The target was a bacterial putative enzyme.

Target sequence: MKIREFEIRDTETIVALWTQCGLVKPWNNPYKDITTKLAQGADLFLVAEVDSNIVASVMGGYEGHRGWANYLVVEPSKQGKGYGQQLMGELELRLKEKGCPKINLQVRSSNKKVIEFYLNQGFQVDDSVSLGKRLDGVSYQA

Starting minibinder sequence: MTKEEATAEYKELQKELLKLDRKAARLAGKNKERAIAILKLLAGTYKWYEDHFKAEGDKNNEAKLKKLHEDAEKRRKKVEAN

Predicted structure:
């Protein structure tokens, strides 16, 4: 497995992968997500290749205080092979190389399998409450 | 999302789309593959908003984004032919 930075040529492959994994909703534009990530810095936007095919991706970032992992996806037919774990390990290494002391992420509290996946990699549940506020006028879905 | 929300989102994104557009123009004769990739990203972005405005019945924005999509596709094909 080869891990590298996202390149613009990967766009349609990544949009397809996000769609397969249920991340594309009618109210979110994946091309906007890519465009804005490229504008802000995409060096931690990683793709994993097997036999020259993208099988996983993570939109990682370092905001100057903490590292973040968003949109960790593995092609459904390729899940359970350790690709997600290896990709997270590389993101952590690159964040450490930047002097980042901690990586954060969010998982729906009902998603016990994904929580266990991260706990097995040394993540811990923070003693904190996650709070969010929409700034774009989009209403919460009822 | 409402047509008002989509319009505001697109307007905020336009600055970055114009930067990518100019980059694709600079690269068209120097780095064909990268120029094509940027034009595909632009075309996908425009098509997303075109389809959304069509679904919301916003014919003015639909027509505007349709033309931007078609122009990006024409430029991509021209670069591919060179």
């Amino acid at each position: 497995m080869k891990i590298r930075e996202f390149e613009i040529r990967d766009t349609e492959t990544i949009v397809a992968l996000w769609t397969q994994c249920g991340l594309v909703k009618p109210w979110n534009n994946p091309y906007k997500d890519i465009t804005t990530k490229l504008a802000q810095g995409a060096d931690l936007f990683l793709v994993a290749e097997v036999d020259s095919n993208i099988v996983a991706s993570v939109m990682g970032g370092y905001e100057g205080h903490r590292g973040w992992a968003n949109y960790l996806v593995v092609e459904p037919s390729k899940q359970g092979k350790g690709y997600g774990q290896q990709l997270m390990g590389e993101l952590e290494l690159r964040l450490k190389e930047k002097g980042c002391p901690k990586i954060n992420l969010q998982v729906r509290s009902s998603n016990k399998k994904v929580i266990e996946f991260y706990l097995n990699q040394g993540f811990q549940v923070d003693d904190s409450v996650s709070l969010g506020k929409r700034l774009d006028g989009v209403s919460y879905q009822a | 999302m409402t047509k008002e929300e989509a319009t505001a989102e697109y307007k905020e994104l336009q600055k970055e789309l114009l930067k990518l557009d100019r980059k694709a123009a600079r690269l068209a004769g120097k780095n064909k593959e990268r120029a094509i990739a940027i034009l595909k990203l632009l075309a996908g972005t425009y098509k997303w908003y075109e389809d959304h405005f069509k679904a919301e019945g916003d014919k003015n924005n639909e027509a505007k984004l349709k033309k931007l999509h078609e122009d990006a596709e024409k430029r991509r094909k021209k670069v591919e032919a060179n």

All structures and effects on binding were computed, not measured in experiments.

Relative to the starting design, the first reference, p.Gly44Ala was predicted to strengthen association with the target. Gly44, in binder helix 2, had only grazed target Tyr31, whereas alanine packed against it. The added methyl group probably filled a gap beside the ring and may also have stabilized the helix. This variant became the reference.

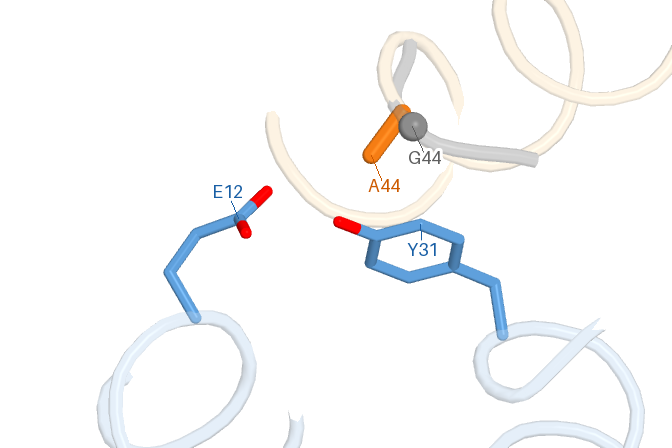
Close-up of p.Gly44Ala with target Glu12 and Tyr31, showing the old side chain in gray, the new one in orange and target residues in blue. Here and below, any dashes link polar atoms that lie close in one sampled model; the discussion ignores those that don't recur across predictions.

The affinity of the p.Leu41Phe variant was estimated to be higher than that of the reference. In helix 2, phenylalanine retained leucine's contacts with target Ile8, Tyr31 and Ile34 and also reached Thr11 and Thr35. Broader coverage of this largely nonpolar patch apparently outweighed the lost contact between binder Ala37 and target Ile8. The substitution was carried forward.

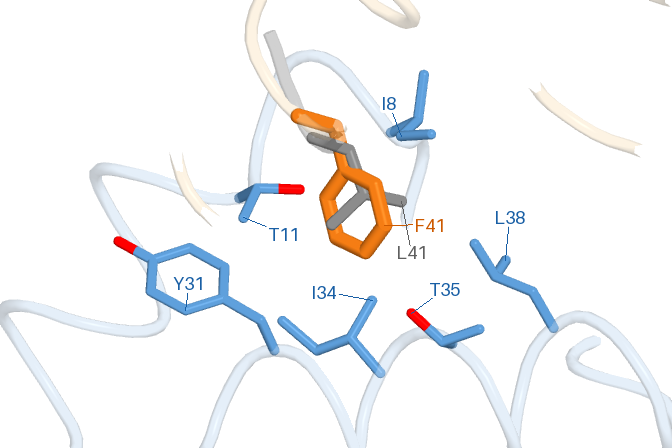
Close-up of p.Leu41Phe with target Ile8, Thr11, Tyr31, Ile34 and Thr35.

Modelling of p.Trp48Asn indicated severely impaired binding. Trp48, in binder helix 2, had lain against target Asn28, Asn29, Pro30 and Tyr31, but the variant could not be placed reliably on the target. A small amide probably could not replace the broad indole surface, and tryptophan was retained.

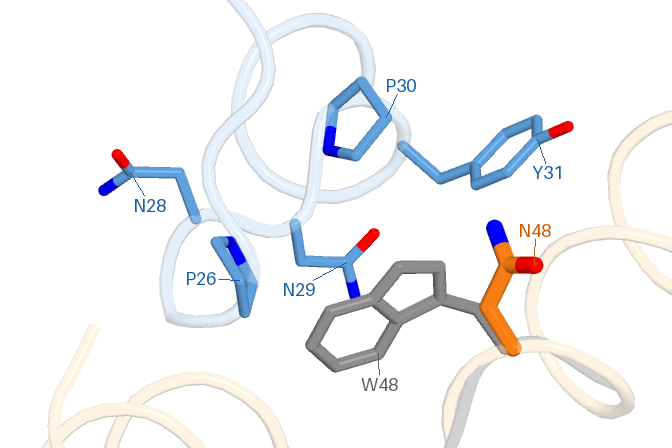
The p.Trp48Asn variant laid onto the reference pose, with target Pro26 and Asn28 through Tyr31.

Compared with the reference, p.Ala37Asp greatly weakened the predicted association. Alanine at this helix 2 position had touched target Arg9; aspartate touched Ile8 as well but formed no salt bridge. In binder helix 1, Glu9 gained a hydrogen bond to target Thr36 and Tyr10 met target Thr35, while Leu13 moved from target Lys32 and Thr35 to Ile8, and Glu16 left target Ala39. This suggested that a charge beside nonpolar Ile8 shifted the binder unfavorably. The variant was discarded.

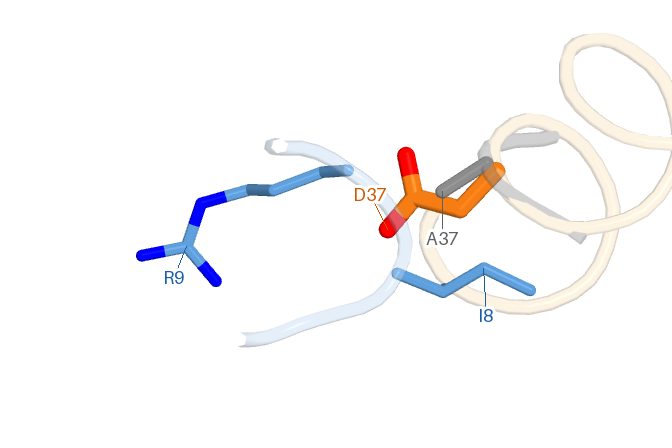
Close-up of p.Ala37Asp with target Ile8 and Arg9.

The estimated affinity of p.Ala37Tyr was far below that of the reference. No dependable bound arrangement emerged, possibly because the space that alanine occupied against target Arg9 was too tight for an aromatic ring. Alanine was kept.

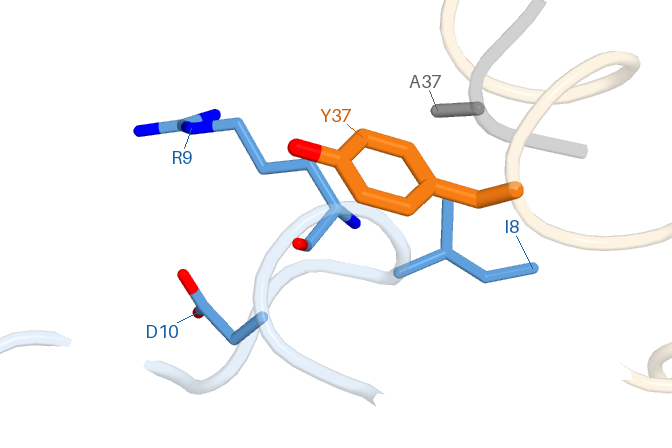
The p.Ala37Tyr variant laid onto the reference pose, with target Ile8, Arg9 and Asp10.

For p.Glu16Gly, the model indicated impaired binding. Glu16, in binder helix 1, had rested on target Ala39, whereas glycine only brushed target Thr35. Binder Leu20 gained contact with target Ile8, while binder Trp48 and Tyr49 lost their packing against target Asn28 and Asn29, respectively. Removing the side chain probably cost both local packing and helix stability. The reference was unchanged.

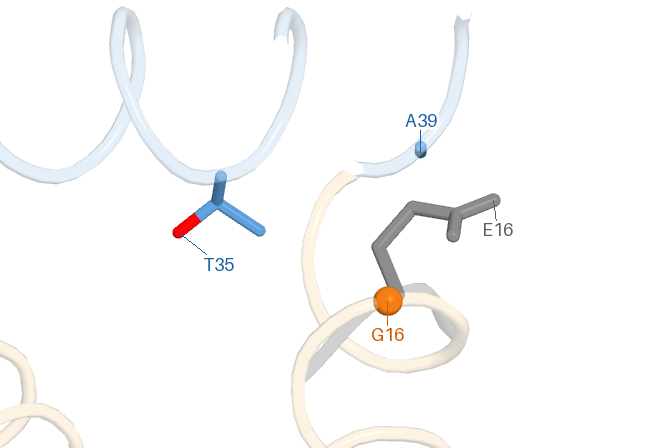
Close-up of p.Glu16Gly with target Thr35 and Ala39.

Together, p.Ala37Ser and p.Trp48Ser sharply weakened the computed association. The original residues had contacted target Arg9 and the target's Asn28 to Tyr31 stretch, respectively, and the variant had no well-defined binding mode. Loss of the indole was a plausible cause, given p.Trp48Asn, but this variant did not separate the substitutions. Neither was kept.

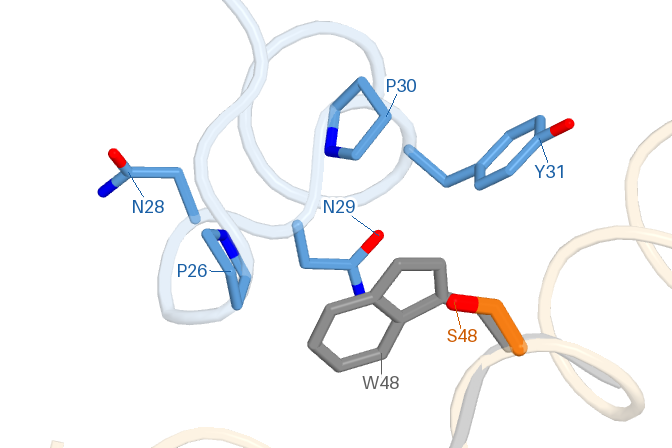
Close-up of p.Trp48Ser in the variant laid onto the reference pose, with target Pro26 and Asn28 through Tyr31.

The affinity of p.Glu9Leu was estimated to be much lower than that of the reference. Glu9, in binder helix 1, had packed against target Lys32, and with leucine no reliable complex was obtained. An acidic side chain presumably suited the neighboring positive charge better than a hydrocarbon did. Glutamate stayed.

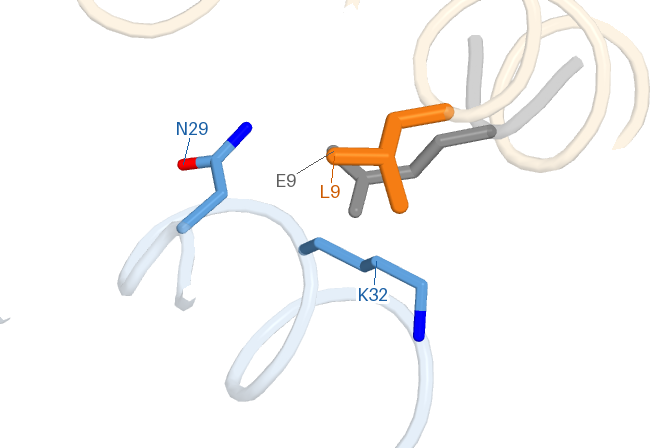
Close-up of p.Glu9Leu with target Asn29 and Lys32.

Modelling of p.Leu13Ile with p.Glu16His, both in helix 1, indicated improved binding. Isoleucine preserved leucine's contacts with target Lys32 and Thr35, while histidine kept glutamate's contact with target Ala39 and added Thr35. Binder Leu20, Trp48 and Tyr49 changed contacts just as they had with p.Glu16Gly, so those shifts did not explain the opposite outcomes. A closer fit around target Thr35 may have helped, although neither substitution could be credited alone. Both entered the reference.

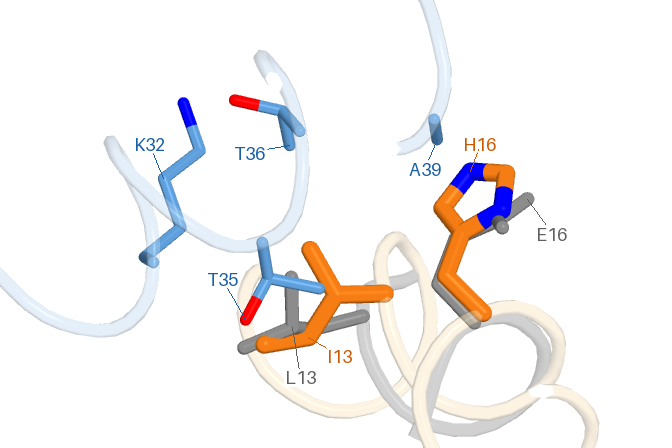
Close-up of p.Leu13Ile and p.Glu16His with target Lys32, Thr35, Thr36 and Ala39.

Relative to this reference, p.Trp48Leu was predicted to weaken association greatly. Tryptophan had contacted target Asn29 and Tyr31, but leucine reached only Tyr31. Hydrophobicity alone therefore seemed insufficient without the indole's reach toward the target loop, and the variant was dropped.

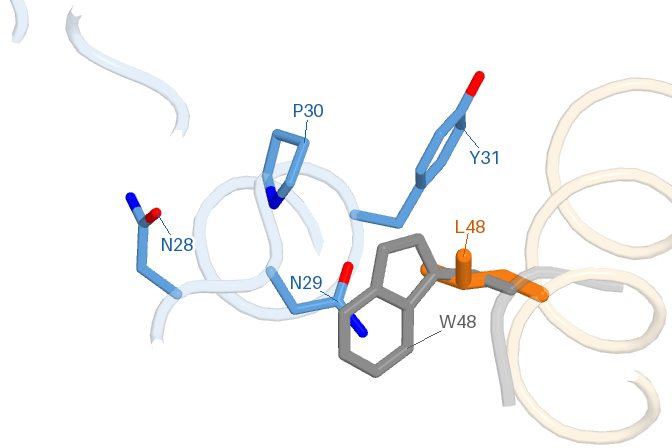
Close-up of p.Trp48Leu with target Asn28, Asn29, Pro30 and Tyr31.

The estimated affinity of p.Arg26Lys was close to that of the reference. Neither side chain at this helix 1 position made persistent contact with the target, and the positive charge was conserved, which probably explained the tolerance. The substitution was not adopted.

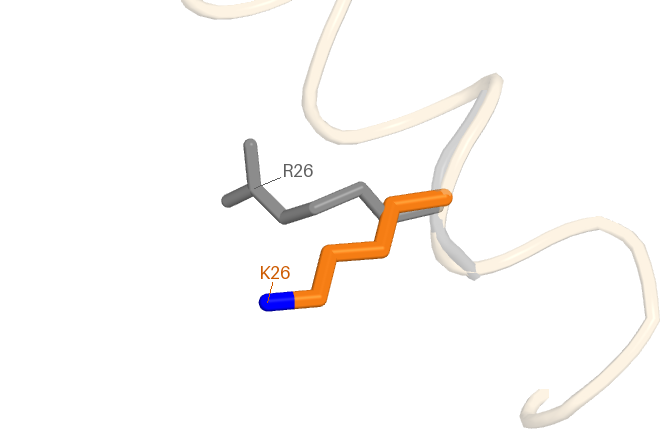
Close-up of p.Arg26Lys, with no target residue near enough to be drawn.

For p.Ala37Ser alone, the model indicated essentially unaltered binding. Serine kept alanine's contact with target Arg9 and also touched target Ile8. A small, uncharged residue thus appeared acceptable here, pointing to p.Trp48Ser as the likely liability in the earlier pair, although the reference had since changed. Alanine remained in place.

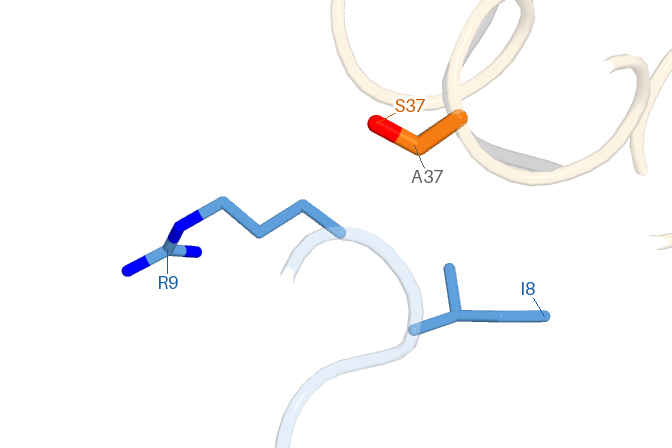
Close-up of p.Ala37Ser with target Ile8 and Arg9.

Against the reference, p.Leu65Phe strengthened the predicted association. Neither residue at this helix 3 position consistently touched the target, so contacts did not explain the gain. Better packing within the binder was one possibility. The variant became the reference.

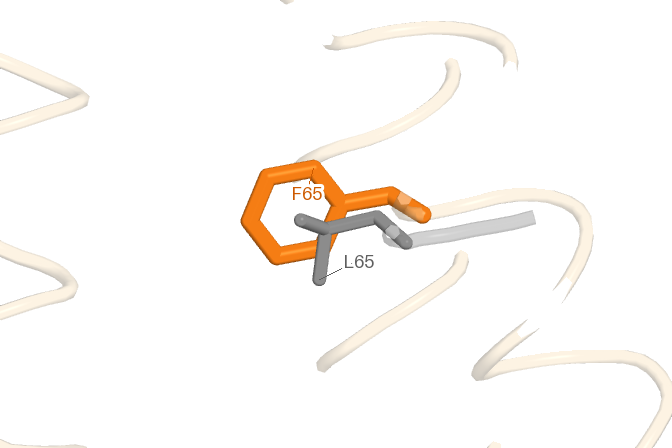
Close-up of p.Leu65Phe, with no target residue near enough to be drawn.

The affinity of p.Ala44Leu was estimated to be similar to that of the reference. Leucine maintained the packing against target Tyr31 and extended to target Glu12. There appeared to be room for it, but nonpolar contact with a charged residue may have offered little. Alanine was retained.

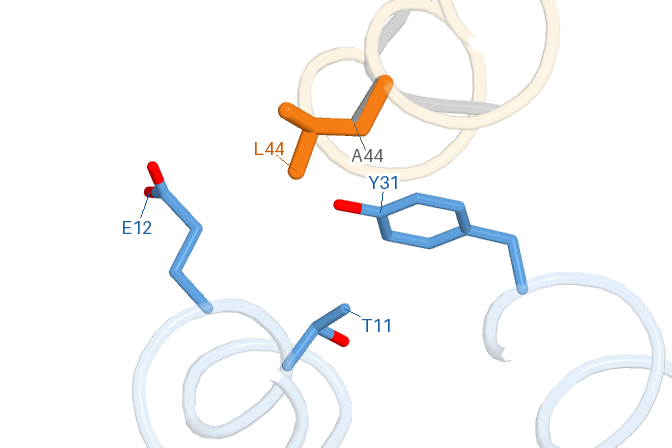
Close-up of p.Ala44Leu with target Thr11, Glu12 and Tyr31.

Modelling of p.Glu9Asn indicated impaired binding. In the reference, binder Glu9 packed against target Asn29 and Lys32 and hydrogen-bonded to Asn29. Asparagine preserved the hydrogen bond and the lysine contact but lost the packing against Asn29. Binder Glu12 gained packing and a salt bridge with target Lys32, which apparently did not compensate for the shorter, neutral side chain. The variant was set aside.

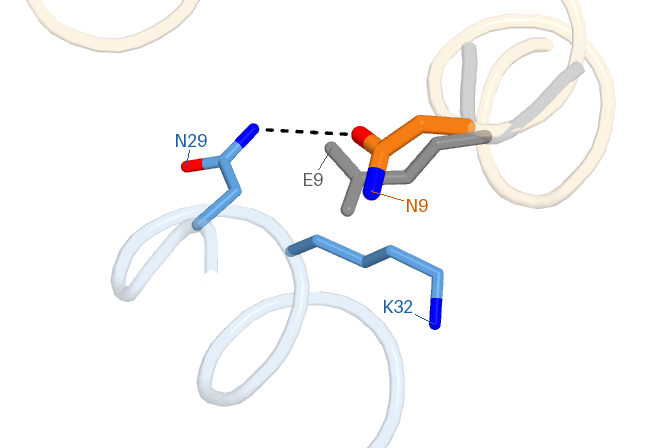
Close-up of p.Glu9Asn with target Asn29 and Lys32.

Relative to the reference, p.Glu9Asp with p.Thr45Met greatly weakened the modelled association. Aspartate stayed against target Lys32 and formed a salt bridge with it, but lost both the hydrogen bond and the packing with target Asn29. In helix 2, methionine contacted target Tyr31 as threonine had. Binder Glu12 also formed a salt bridge with Lys32, binder Trp48 regained target Asn28, and binder Leu20 lost target Ile8. Aspartate's shorter reach, methionine's bulk or both could have been responsible. Neither was kept.

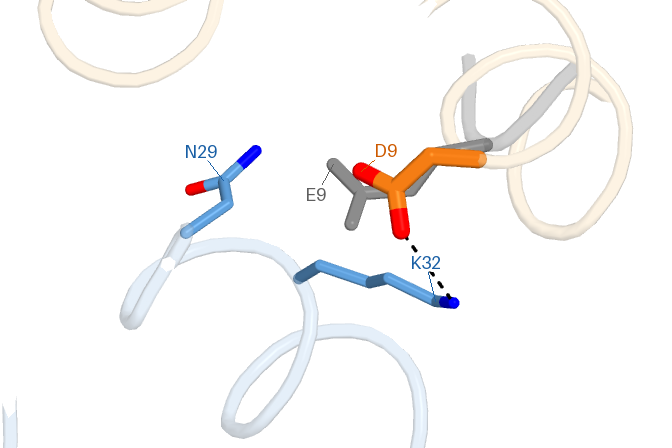
Close-up of p.Glu9Asp with target Asn29 and Lys32.

The variant combining p.Ile13Gln and p.Trp48His had a far lower estimated affinity than the reference. Glutamine retained contact with target Lys32 and Thr35 and added a hydrogen bond to Thr36. Histidine still touched target Asn29 and Tyr31 and hydrogen-bonded to Asn29, while binder Leu17 lost target Thr35. The new hydrogen bonds probably failed to offset the reduced nonpolar surface, though the individual effects were unresolved. The reference was unchanged.

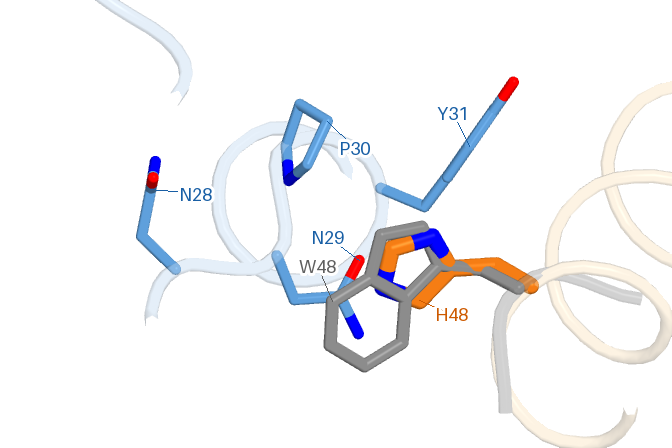
Close-up of p.Trp48His with target Asn28, Asn29, Pro30 and Tyr31.

The best design overall carried p.Leu13Ile, p.Glu16His, p.Leu41Phe, p.Gly44Ala and p.Leu65Phe. It was predicted to bind far better than the starting design, and its interface was modelled with confidence.

Final sequence: MTKEEATAEYKEIQKHLLKLDRKAARLAGKNKERAIAILKFLAATYKWYEDHFKAEGDKNNEAKFKKLHEDAEKRRKKVEAN

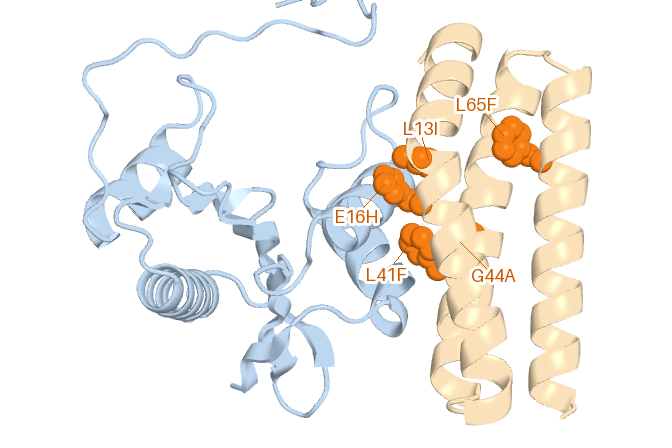
The final complex, with the target in pale blue, the binder in pale orange and side chains that differ from the start as orange spheres.

Overall, the predictions favored a binder whose helix 2 presented large aromatic side chains: Phe41 against target Ile8, Thr11, Ile34 and Thr35, and Trp48 against target Asn29 and Tyr31. Alanine sufficed at position 44 beside target Tyr31, and position 37 suited a small, uncharged residue beside target Arg9. On helix 1, they favored a long acidic residue, Glu9, spanning target Asn29 and Lys32, together with the Ile13 and His16 pair along target Lys32, Thr35 and Ala39. Away from the interface, phenylalanine was preferred to leucine at position 65. The predictions disfavored smaller replacements for binder Trp48, bulk or negative charge at position 37, glycine at positions 16 and 44, and nonpolar or shorter side chains at position 9. Variants that gained hydrogen bonds or salt bridges while giving up existing packing were predicted to bind less well.